The target is an HPt domain-containing protein from Gammaproteobacteria.

Target sequence: MNTLPARSRSSALFDANRLPQELESDEQALLQSLHEHYQSHISAIILALQKAINIDQNLAGAASLAHSVRASSISIGARRVAELMAELETHSERGDSQTCQQLLAQLEEAWPATCQAMREALM

Starting nanobody, numbered sequentially along the chain: QVQLVESGGGLVQPGGSLRLSCVDSRSDSDALLKNWYRQAPGKERELVAALFIGGPTHYADSVKGRFTISRDNAKNTVYLQMRDLKPEDTAVYYCNLIRAGGRIIRPWGQGTQVTVSS

Here is the predicted structure of the unmutated complex.
């Protein structure tokens, strides 16, 4: 199992340096809304990836889903999610179903911790 | 420092339409939020519309269904399409960007006047 300290793992999952600084209160509320929209969307994408990879064996669909969230994941600072989505896109395009299943499991593990790191950074 | 350039304002009758533009000479690859604000004389600046990275939008209740925020990334331009304009929409409109990363230097635009009068 992963032996990294909890704070170190949060840094690897979420880059708090991507957060804007010195926001006014209305801007802070918009940033909170942005994070809520992002989290809802990624959660829906993960469910769609589970269906595409584990049920439908639709790897072209999986590649599209992974591709659709790479740029926003990089910009918002969801580092591990961005890395995993890039790998999912690549291996889905190659038809490597077993690797896609392994990457999806890693994404499912990383996602709740990423959401927690995002919540803590916004406090 | 970087400046945003707003344009497209003018004098229009109630019920009319205008499209505002906001041009940023720099890439917007790090922009998390693109916003339109307005300020009427003697009032505080208020958020009108926001475009979130990834596509979601937000609008002030007073403009919902009448205003649409959009973008053209090839032109580094954010638009505010205003329809069914009302006298209460009279204000100076300006845009800003909230960028990812460390300390933010906000590129506020100079604004563009919209006047809705019969």
């Amino acid at each position: 199992m992963n032996t990294l300290p909890a704070r170190s793992r949060s840094s690897a999952l979420f880059d708090a340096n991507r957060l804007p600084q010195e926001l006014e209160s209305d801007e802070q509320a918009l940033l909170q809304s942005l994070h809520e929209h992002y989290q809802s969307h990624i959660s829906a994408i993960i469910l769609a990836l589970q269906k595409a990879i584990n049920i439908d064996q639709n790897l072209a669909g999986a590649a599209s889903l992974a591709h659709s969230v790479r740029a926003s994941s990089i910009s918002i600072g969801a580092r591990r999610v961005a890395e995993l989505m890039a790998e999912l896109e690549t291996h889905s395009e190659r038809g490597d179903s077993q690797t896609c299943q392994q990457l999806l499991a890693q994404l499912e593990e990383a996602w709740p911790a990423t959401c927690q790191a995002m919540r803590e950074a916004l406090m | 420092q970087v400046q945003l350039v707003e344009s497209g304002g003018g004098l229009v009758q109630p019920g009319g339409s205008l499209r505002l533009s906001c041009v940023d000479s720099r890439s917007d690859s790090d922009a998390l939020l693109k916003n339109w604000y307005r300020q009427a004389p003697g009032k505080e600046r208020e958020l009108v519309a926001a475009l979130f990275i990834g596509g979601p939008t937000h609008y002030a209740d007073s403009v919902k269904g009448r205003f649409t925020i959009s973008r053209d990334n090839a032109k580094n331009t954010v638009y505010l399409q205003m329809r069914d304009l009302k006298p209460e929409d009279t204000a100076v409109y300006y845009c800003n960007l909230i960028r990812a990363g460390g300390r933010i230097i906000r590129p506020w635009g100079q604004g563009t006047q919209v006047t809705v009068s019969s």

All structures are modelled, and every gain, loss or lack of change described here is a computed estimate, not a measurement.

## Mutant 1: G54L+H58K

In CDR2 of the starting binder, Gly54 has no stable target contact and His58 only grazes target Leu30. Predicted affinity increases, and this mutant becomes the parent. Leu54 lies against target Tyr38, His41 and Ser72, while Lys58 remains marginal. Covering the target's ring side chains with leucine is the likelier source of the gain, although the substitutions are not tested separately.

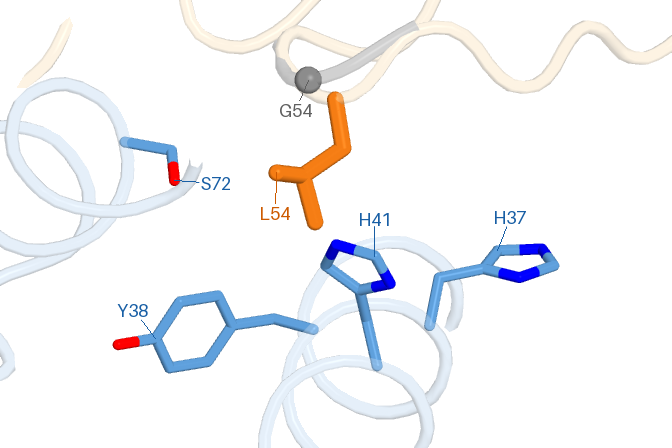
G54L beside target His37, Tyr38, His41 and Ser72, with the old side chain gray, the new one orange and target residues blue. In every panel, a dashed line is a polar contact in that particular model; the text goes by what most predictions agree on, which may be fewer bonds.

## Mutant 2: I104P

The parent's Ile104, in CDR3, rests against target Glu27. Proline is predicted to be beneficial and is carried forward. It contacts both Leu23 and Glu27 of the target. Elsewhere, binder Leu32 reaches target Ile76, binder Ala100 meets target Arg18, and binder Asn96 hydrogen-bonds to target Glu27, though binder Arg106 loses a salt bridge to target Glu24. A more compact residue may let the loop seat more closely.

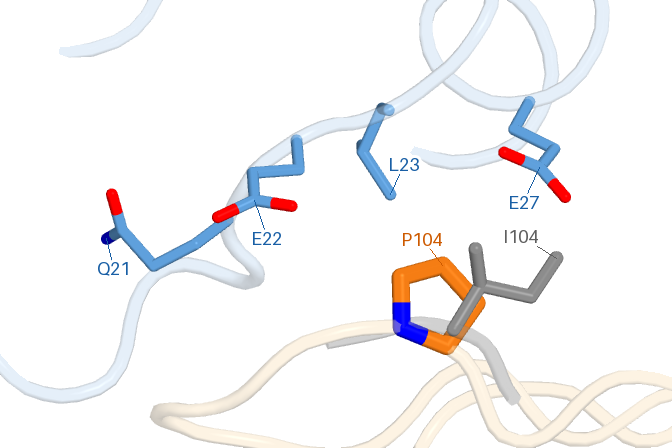
I104P with target Gln21, Glu22, Leu23 and Glu27.

## Mutant 3: L32I+G101S

Binder Leu32, in CDR1, sits among target Pro20, Leu34, Ser75 and Ile76, and Gly101, in CDR3, forms a backbone hydrogen bond with target Arg18. Predicted affinity decreases sharply, so the parent is kept. Ile32 no longer reaches target Ile76, and Ser101 loses the bond, despite a new backbone bond between binder Ala100 and target Leu19. Either altered branching at 32 or a side chain at 101 could be responsible.

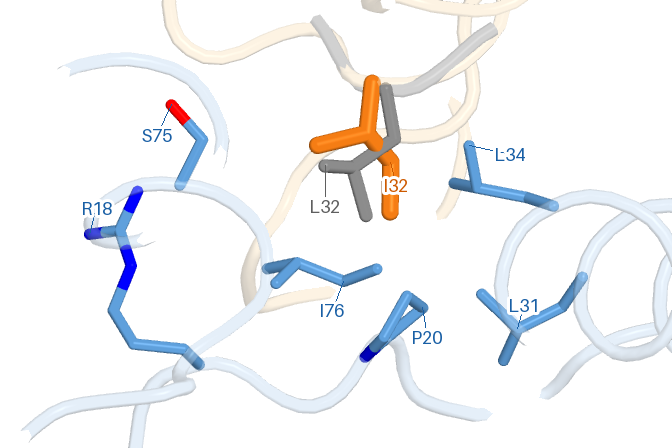
L32I amid target Arg18, Pro20, Leu31, Leu34, Ser75 and Ile76.

## Mutant 4: L32V+I53V

Both substitutions shorten a binder side chain: Leu32 in its largely nonpolar site, and CDR2 Ile53, which touches target Ser72. The mutant underperforms in silico and is dropped. Val32 retains target Leu34 and Ser75 but loses Pro20 and Ile76, and Val53 only skims target Leu34 and Ser72. Valine appears too short to fill these sites.

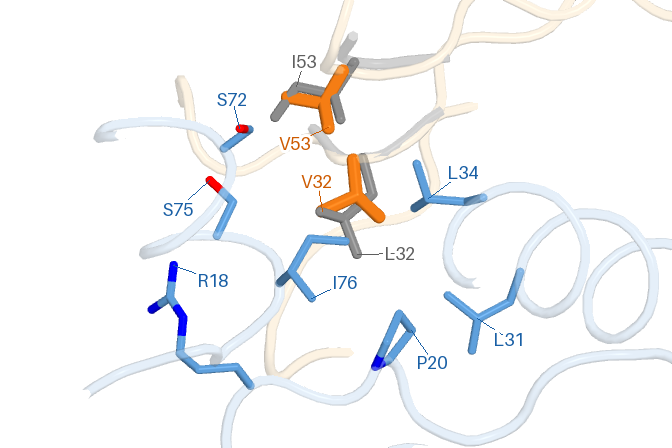
L32V and I53V near target Pro20, Leu34, Ser72, Ser75 and Ile76.

## Mutant 5: L32K

Binder Leu32 alone is replaced, at its site between target Pro20, Leu34, Ser75 and Ile76. Lysine is predicted to destabilize the complex strongly and is not retained. It hydrogen-bonds to the backbone of target Arg18 but gives up target Ser75 and Ile76, and binder Ile53 leaves target Ser72. The new bond probably cannot repay the lost packing and the cost of placing a charge in nonpolar surroundings.

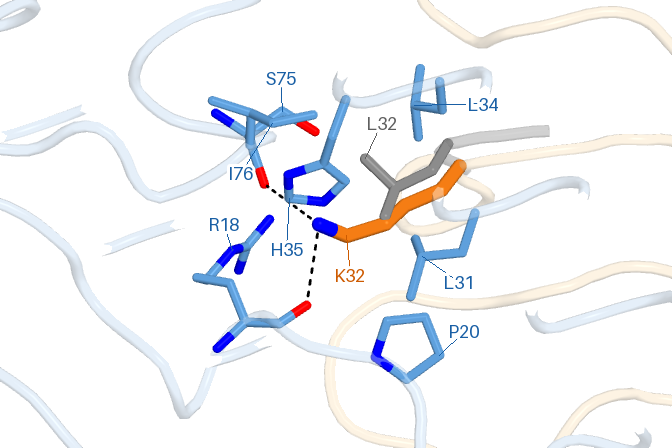
L32K with target Arg18, Pro20, Leu34, Ser75 and Ile76.

## Mutant 6: L32F+F52L

The binder's Leu32, which spans target Pro20 to Ile76, is enlarged, while CDR2 Phe52, lying over target Leu30, Ser33 and Leu34, is made smaller. The pair is predicted to be deleterious, and the parent stands. Phe32 adds target Arg18 and Leu31 to the existing contacts, but Leu52 holds only target Leu34, and binder Ile53 loses target Ser72. The ring at 32 may displace neighboring parts of the binder, though its effect is not isolated.

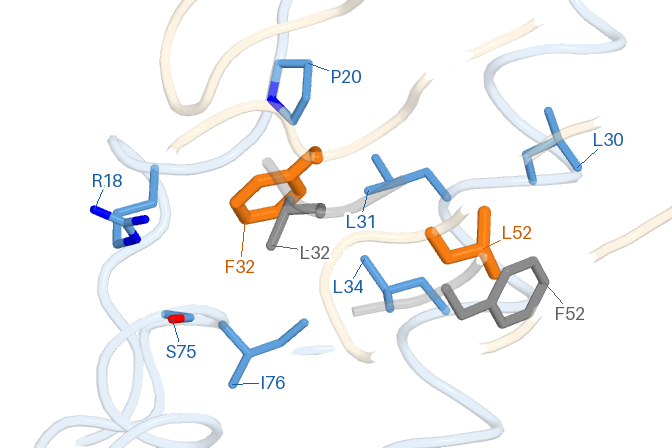
L32F and F52L near target Arg18, Pro20, Leu30, Leu31, Leu34, Ser75 and Ile76.

## Mutant 7: D30Q+N96H+R106K

In the parent, CDR1 Asp30 forms a salt bridge with target Arg18 and a hydrogen bond with target Ser75. In CDR3, Asn96 and Arg106 both engage target Glu27, and Arg106 also bonds to the backbone of target Glu22. Predicted affinity is essentially unchanged, and the substitutions are not adopted. Gln30 hydrogen-bonds to target Arg18, His96 maintains the bond to target Glu27, and Lys106 pairs with target Glu24 and Glu27. These polar interactions seem interchangeable, although opposing effects could cancel.

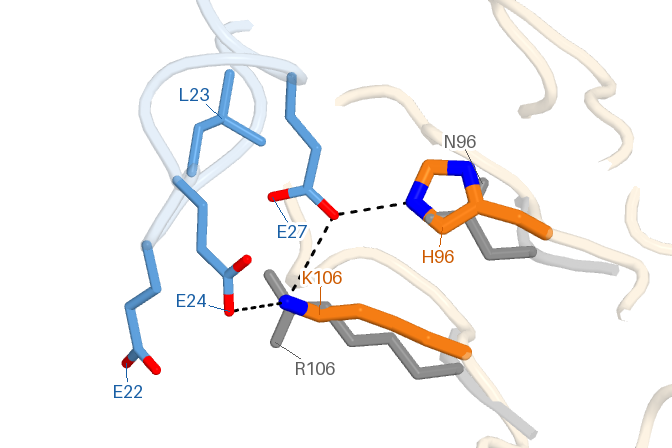
R106K and N96H beside target Glu22, Leu23, Glu24 and Glu27.

## Mutant 8: G101L+R103L

Binder Gly101 bonds to the backbone of target Arg18, and binder Arg103 lies along target Glu22. This mutant markedly underperforms the parent in silico and is discarded. The leucines touch the same target residues, but the backbone bond at 101 disappears, as does that between binder Gly102 and target Gln21. Nonpolar contact seems a poor replacement for backbone pairing with this target loop, and removing a positive charge near target Glu22 may add to the cost.

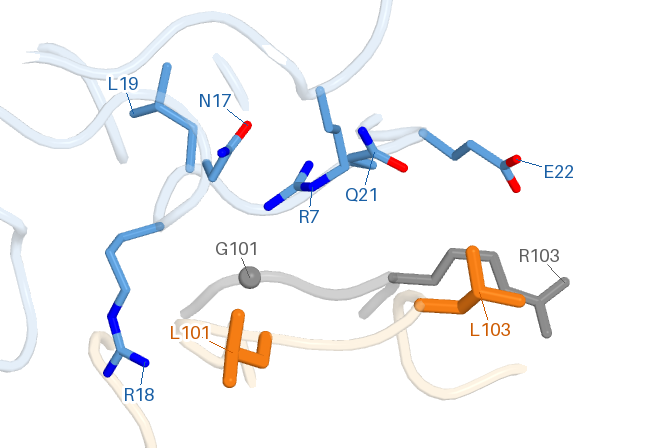
G101L and R103L alongside target Asn17, Arg18, Leu19, Gln21 and Glu22.

## Mutant 9: F52L+I53L+R106K

The parent's Phe52 covers target Leu30, Ser33 and Leu34, its Ile53 touches target Ser72, and its Arg106 binds target Glu27 and the Glu22 backbone. Together the substitutions are predicted to stabilize the complex, giving a new parent. Leu52 contacts target Ser33 and Leu34, Leu53 spans target Leu34 and Ser72, and Lys106 has no persistent partner. In the binder framework, Tyr37 shifts its hydrogen bond from target Asp26 to Glu27. A better fit around target Leu34 plausibly explains the gain. Only I53L has not appeared in an earlier mutant, but the differing combinations prevent assigning it the credit.

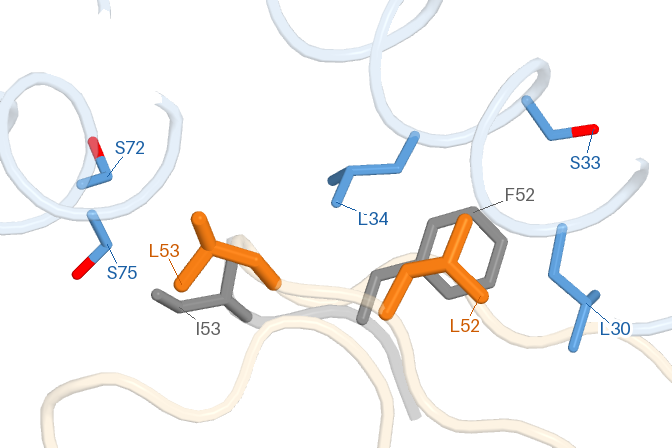
F52L and I53L against target Leu30, Ser33, Leu34, Ser72 and Ser75.

## Mutant 10: G102I

Binder Gly102, in CDR3, pairs with target Gln21 through a backbone hydrogen bond. With isoleucine, predicted affinity decreases, and glycine is retained. Ile102 lacks the bond and merely brushes target Asn17 and Gln21, while binder Ala100 and Arg103 lose their packing with target Ser75 and Glu22, respectively. Branching next to the backbone may disfavor the loop conformation needed for pairing.

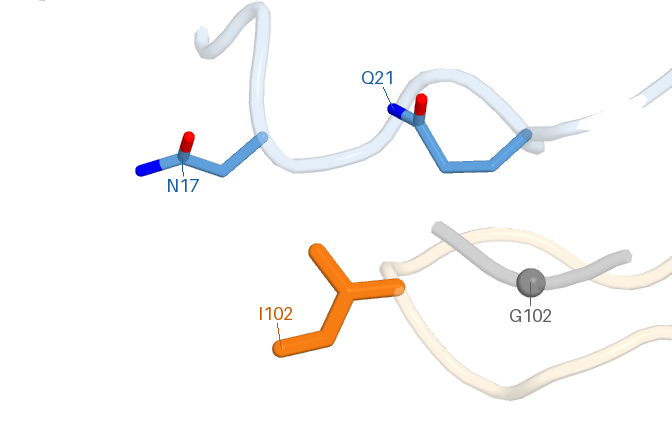
G102I near target Asn17 and Gln21, with the old binder superimposed on the new pose.

## Mutant 11: K58E

Lys58, in the binder's CDR2, now leans on target Leu30. Reversing its charge is predicted to be neutral, so the parent is unchanged. Glu58 keeps that contact and adds a hydrogen bond to target Ser33, while binder Leu54 loses target His37. Charge appears to matter little here, perhaps because the contact needs only the nonpolar stem that both residues share.

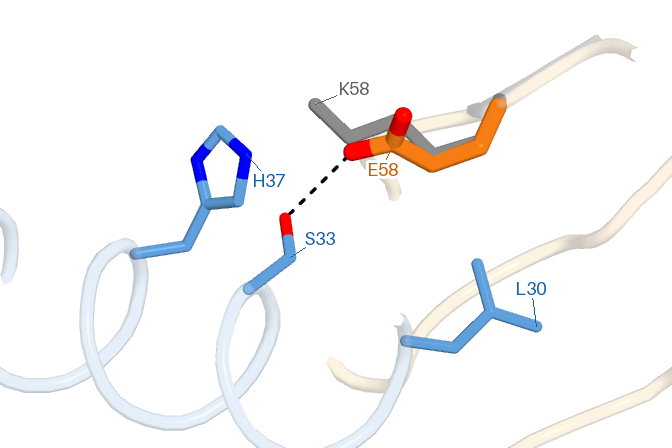
K58E with target Leu30, Ser33 and His37.

## Mutant 12: L33Y+L54D+R99F

Binder Leu33, in CDR1, touches target Leu30, and CDR3 Arg99 is at the fringe of target Pro20. Binder Leu54 contacts target His37, Tyr38, His41 and Ser72. A large decrease in predicted affinity follows, and the mutant is set aside. Tyr33 moves to target Leu31 and Leu34, Phe99 stays peripheral, and Asp54 retains only a hydrogen bond to target Ser72. Exchanging leucine's broad contact for a short, charged group is the most evident liability, though the other substitutions may contribute.

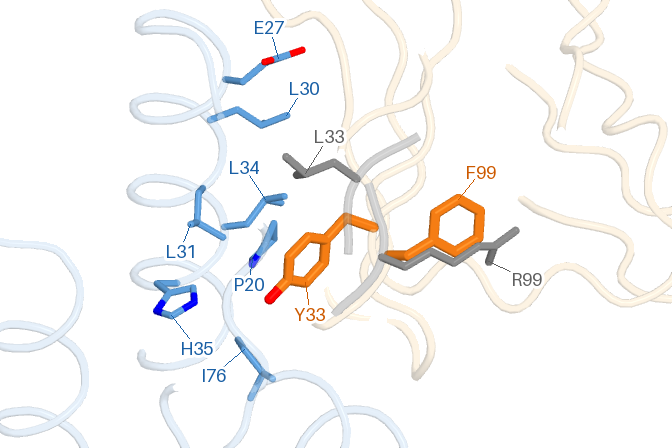
L33Y and R99F near target Pro20, Glu27, Leu30, Leu31 and Leu34.

## Mutant 13: S29Q

Ser29, in the binder's CDR1, makes no lasting contact with the target. The mutant performs on a par with the parent in silico and is not carried forward. Gln29 likewise finds no partner, consistent with a polar exchange outside the interface.

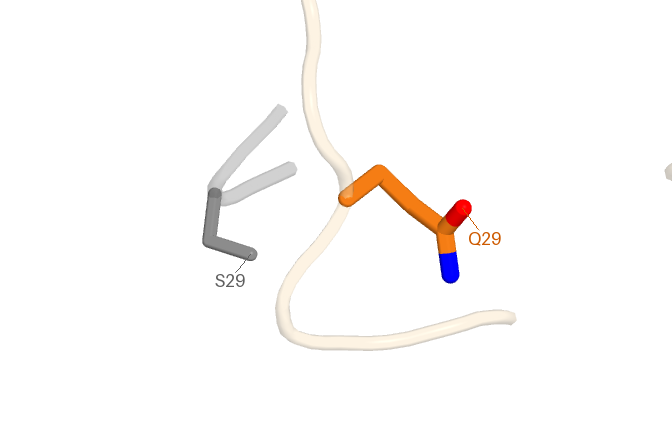
S29Q, with no target residue close enough to be drawn.

## Mutant 14: L53T+G101Y

The parent's Leu53 spans target Leu34 and Ser72, and its Gly101 supplies the backbone bond to target Arg18. The combination is predicted to be strongly deleterious and is rejected. The binder shifts its pose: Thr53 has no stable contact, and Tyr101 lies against target Leu31 instead of bonding to Arg18. Binder Leu32, Leu52 and Leu54 also lose some packing. The bulky ring may not fit the original arrangement, while the shorter, polar threonine probably weakens the hold of CDR2.

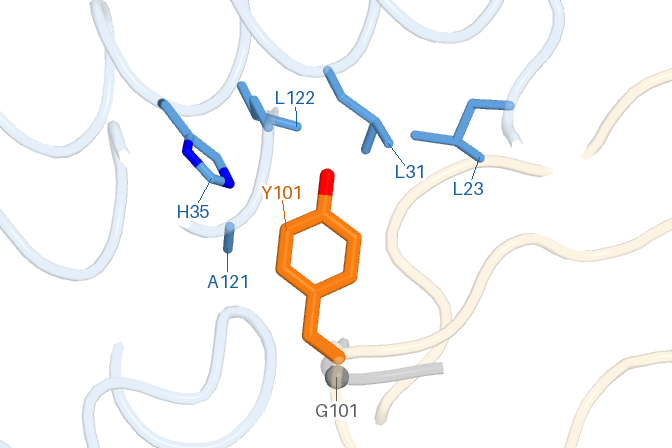
G101Y near target Leu23, Leu31, His35, Ala121 and Leu122, with the old binder overlaid on the new pose.

## Mutant 15: L33F+G102E+P104A

Binder Leu33 touches target Leu30, binder Gly102 bonds to the target Gln21 backbone, and binder Pro104 meets target Leu23. No appreciable change in affinity is predicted, and the parent remains. Phe33 extends across target Leu30, Leu31 and Leu34. Glu102 preserves the backbone bond, and Ala104 adds its own to target Gln21 while keeping target Leu23. Barring compensation among the substitutions, position 102 appears to accept a side chain if pairing survives, and small size may matter more than proline's rigidity at 104.

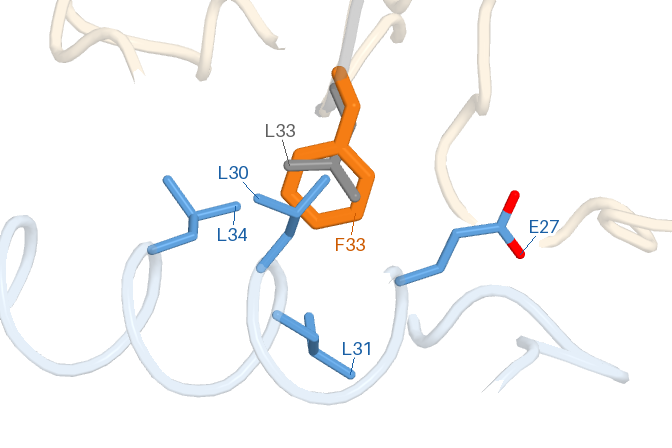
L33F against target Glu27, Leu30, Leu31 and Leu34.

## Mutant 16: N35Q+L54P

Binder Asn35, in CDR1, lightly contacts target Glu27 and Leu30, while binder Leu54 covers target His37, Tyr38, His41 and Ser72. The substitutions are predicted to destabilize the complex substantially and are not kept. Gln35 remains marginal. Pro54 touches target Leu34, Tyr38 and Ser72 but neither histidine, and binder Leu53 loses target Leu34. Proline's short reach and constrained backbone are the likelier cause, though it is not tested alone.

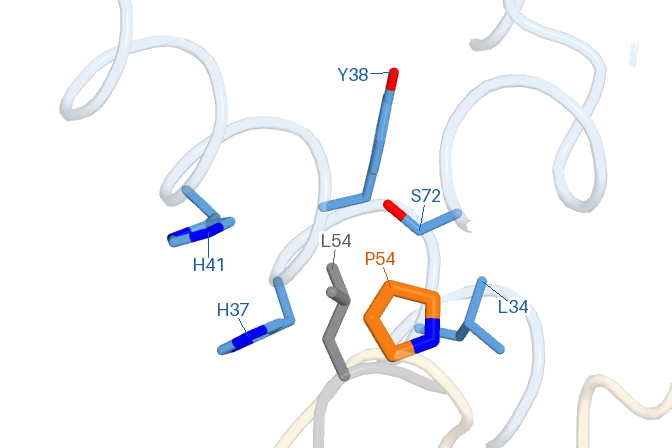
L54P with target Leu34, His37, Tyr38, His41 and Ser72.

## Mutant 17: S29L+L32F+G101R

In the parent, Ser29 is free of the target, Leu32 contacts target Pro20, Leu34 and Ser75, and Gly101 bonds to the target Arg18 backbone. Predicted affinity falls steeply, leaving the parent in place. Leu29 scarcely reaches target Ser75, and Phe32 trades that residue for target Leu31 and Ile76. Arg101 lies against target Asn17 without the backbone bond. Loss of that bond accompanies every replacement of Gly101 and is a plausible cause, although Phe32 may share responsibility.

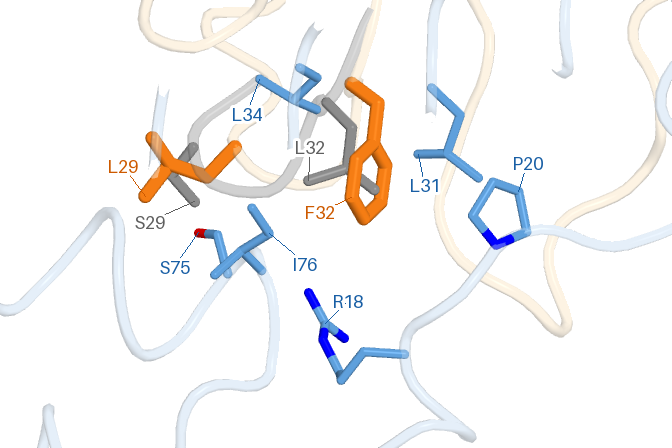
L32F and S29L near target Arg18, Pro20, Leu31, Leu34, Ser75 and Ile76.

## Final design and target preferences

Mutant 9 is the best design overall. It carries F52L+I53L+G54L+H58K+I104P+R106K, has a confidently modelled interface, and far outperforms the starting nanobody in silico.

Final sequence: QVQLVESGGGLVQPGGSLRLSCVDSRSDSDALLKNWYRQAPGKERELVAALLLLGPTKYADSVKGRFTISRDNAKNTVYLQMRDLKPEDTAVYYCNLIRAGGRPIKPWGQGTQVTVSS

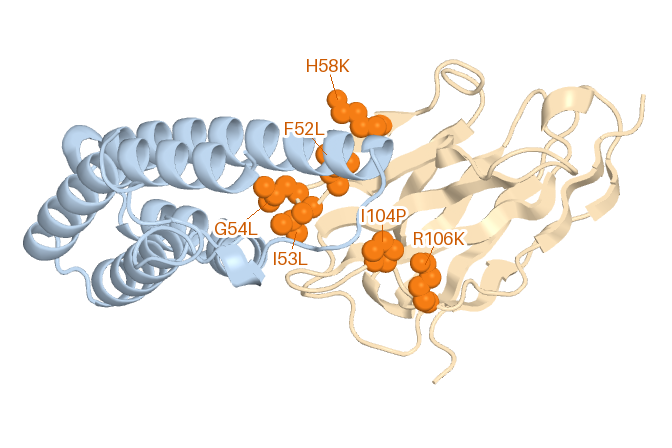
The final complex, with the target pale blue, the binder pale orange and side chains that differ from the start as orange spheres.

The predictions favor nonpolar coverage of the target's helices. Leucine suits binder position 32, among target Pro20, Leu34 and Ser75. Lysine there is strongly disfavored, and mutants containing isoleucine, valine or phenylalanine all underperform alongside their other substitutions. Leucines at binder positions 52 to 54 cover target Ser33, Leu34, His37, Tyr38, His41 and Ser72. Combinations with valine or threonine at 53, or aspartate or proline at 54, are disfavored.

Along the target loop, the predictions favor preserving the backbone bonds from binder positions 101 and 102 to target Arg18 and Gln21. Glycine is the safest choice at 101, where every replacement, always tested with other substitutions, accompanies a large predicted loss. Position 102 appears to tolerate glutamate but not isoleucine, and 104 favors a compact residue against target Leu23. Polar exchanges at binder positions 29, 30, 58, 96 and 106 appear to matter much less than the fit of the leucines and the backbone pairing of CDR3.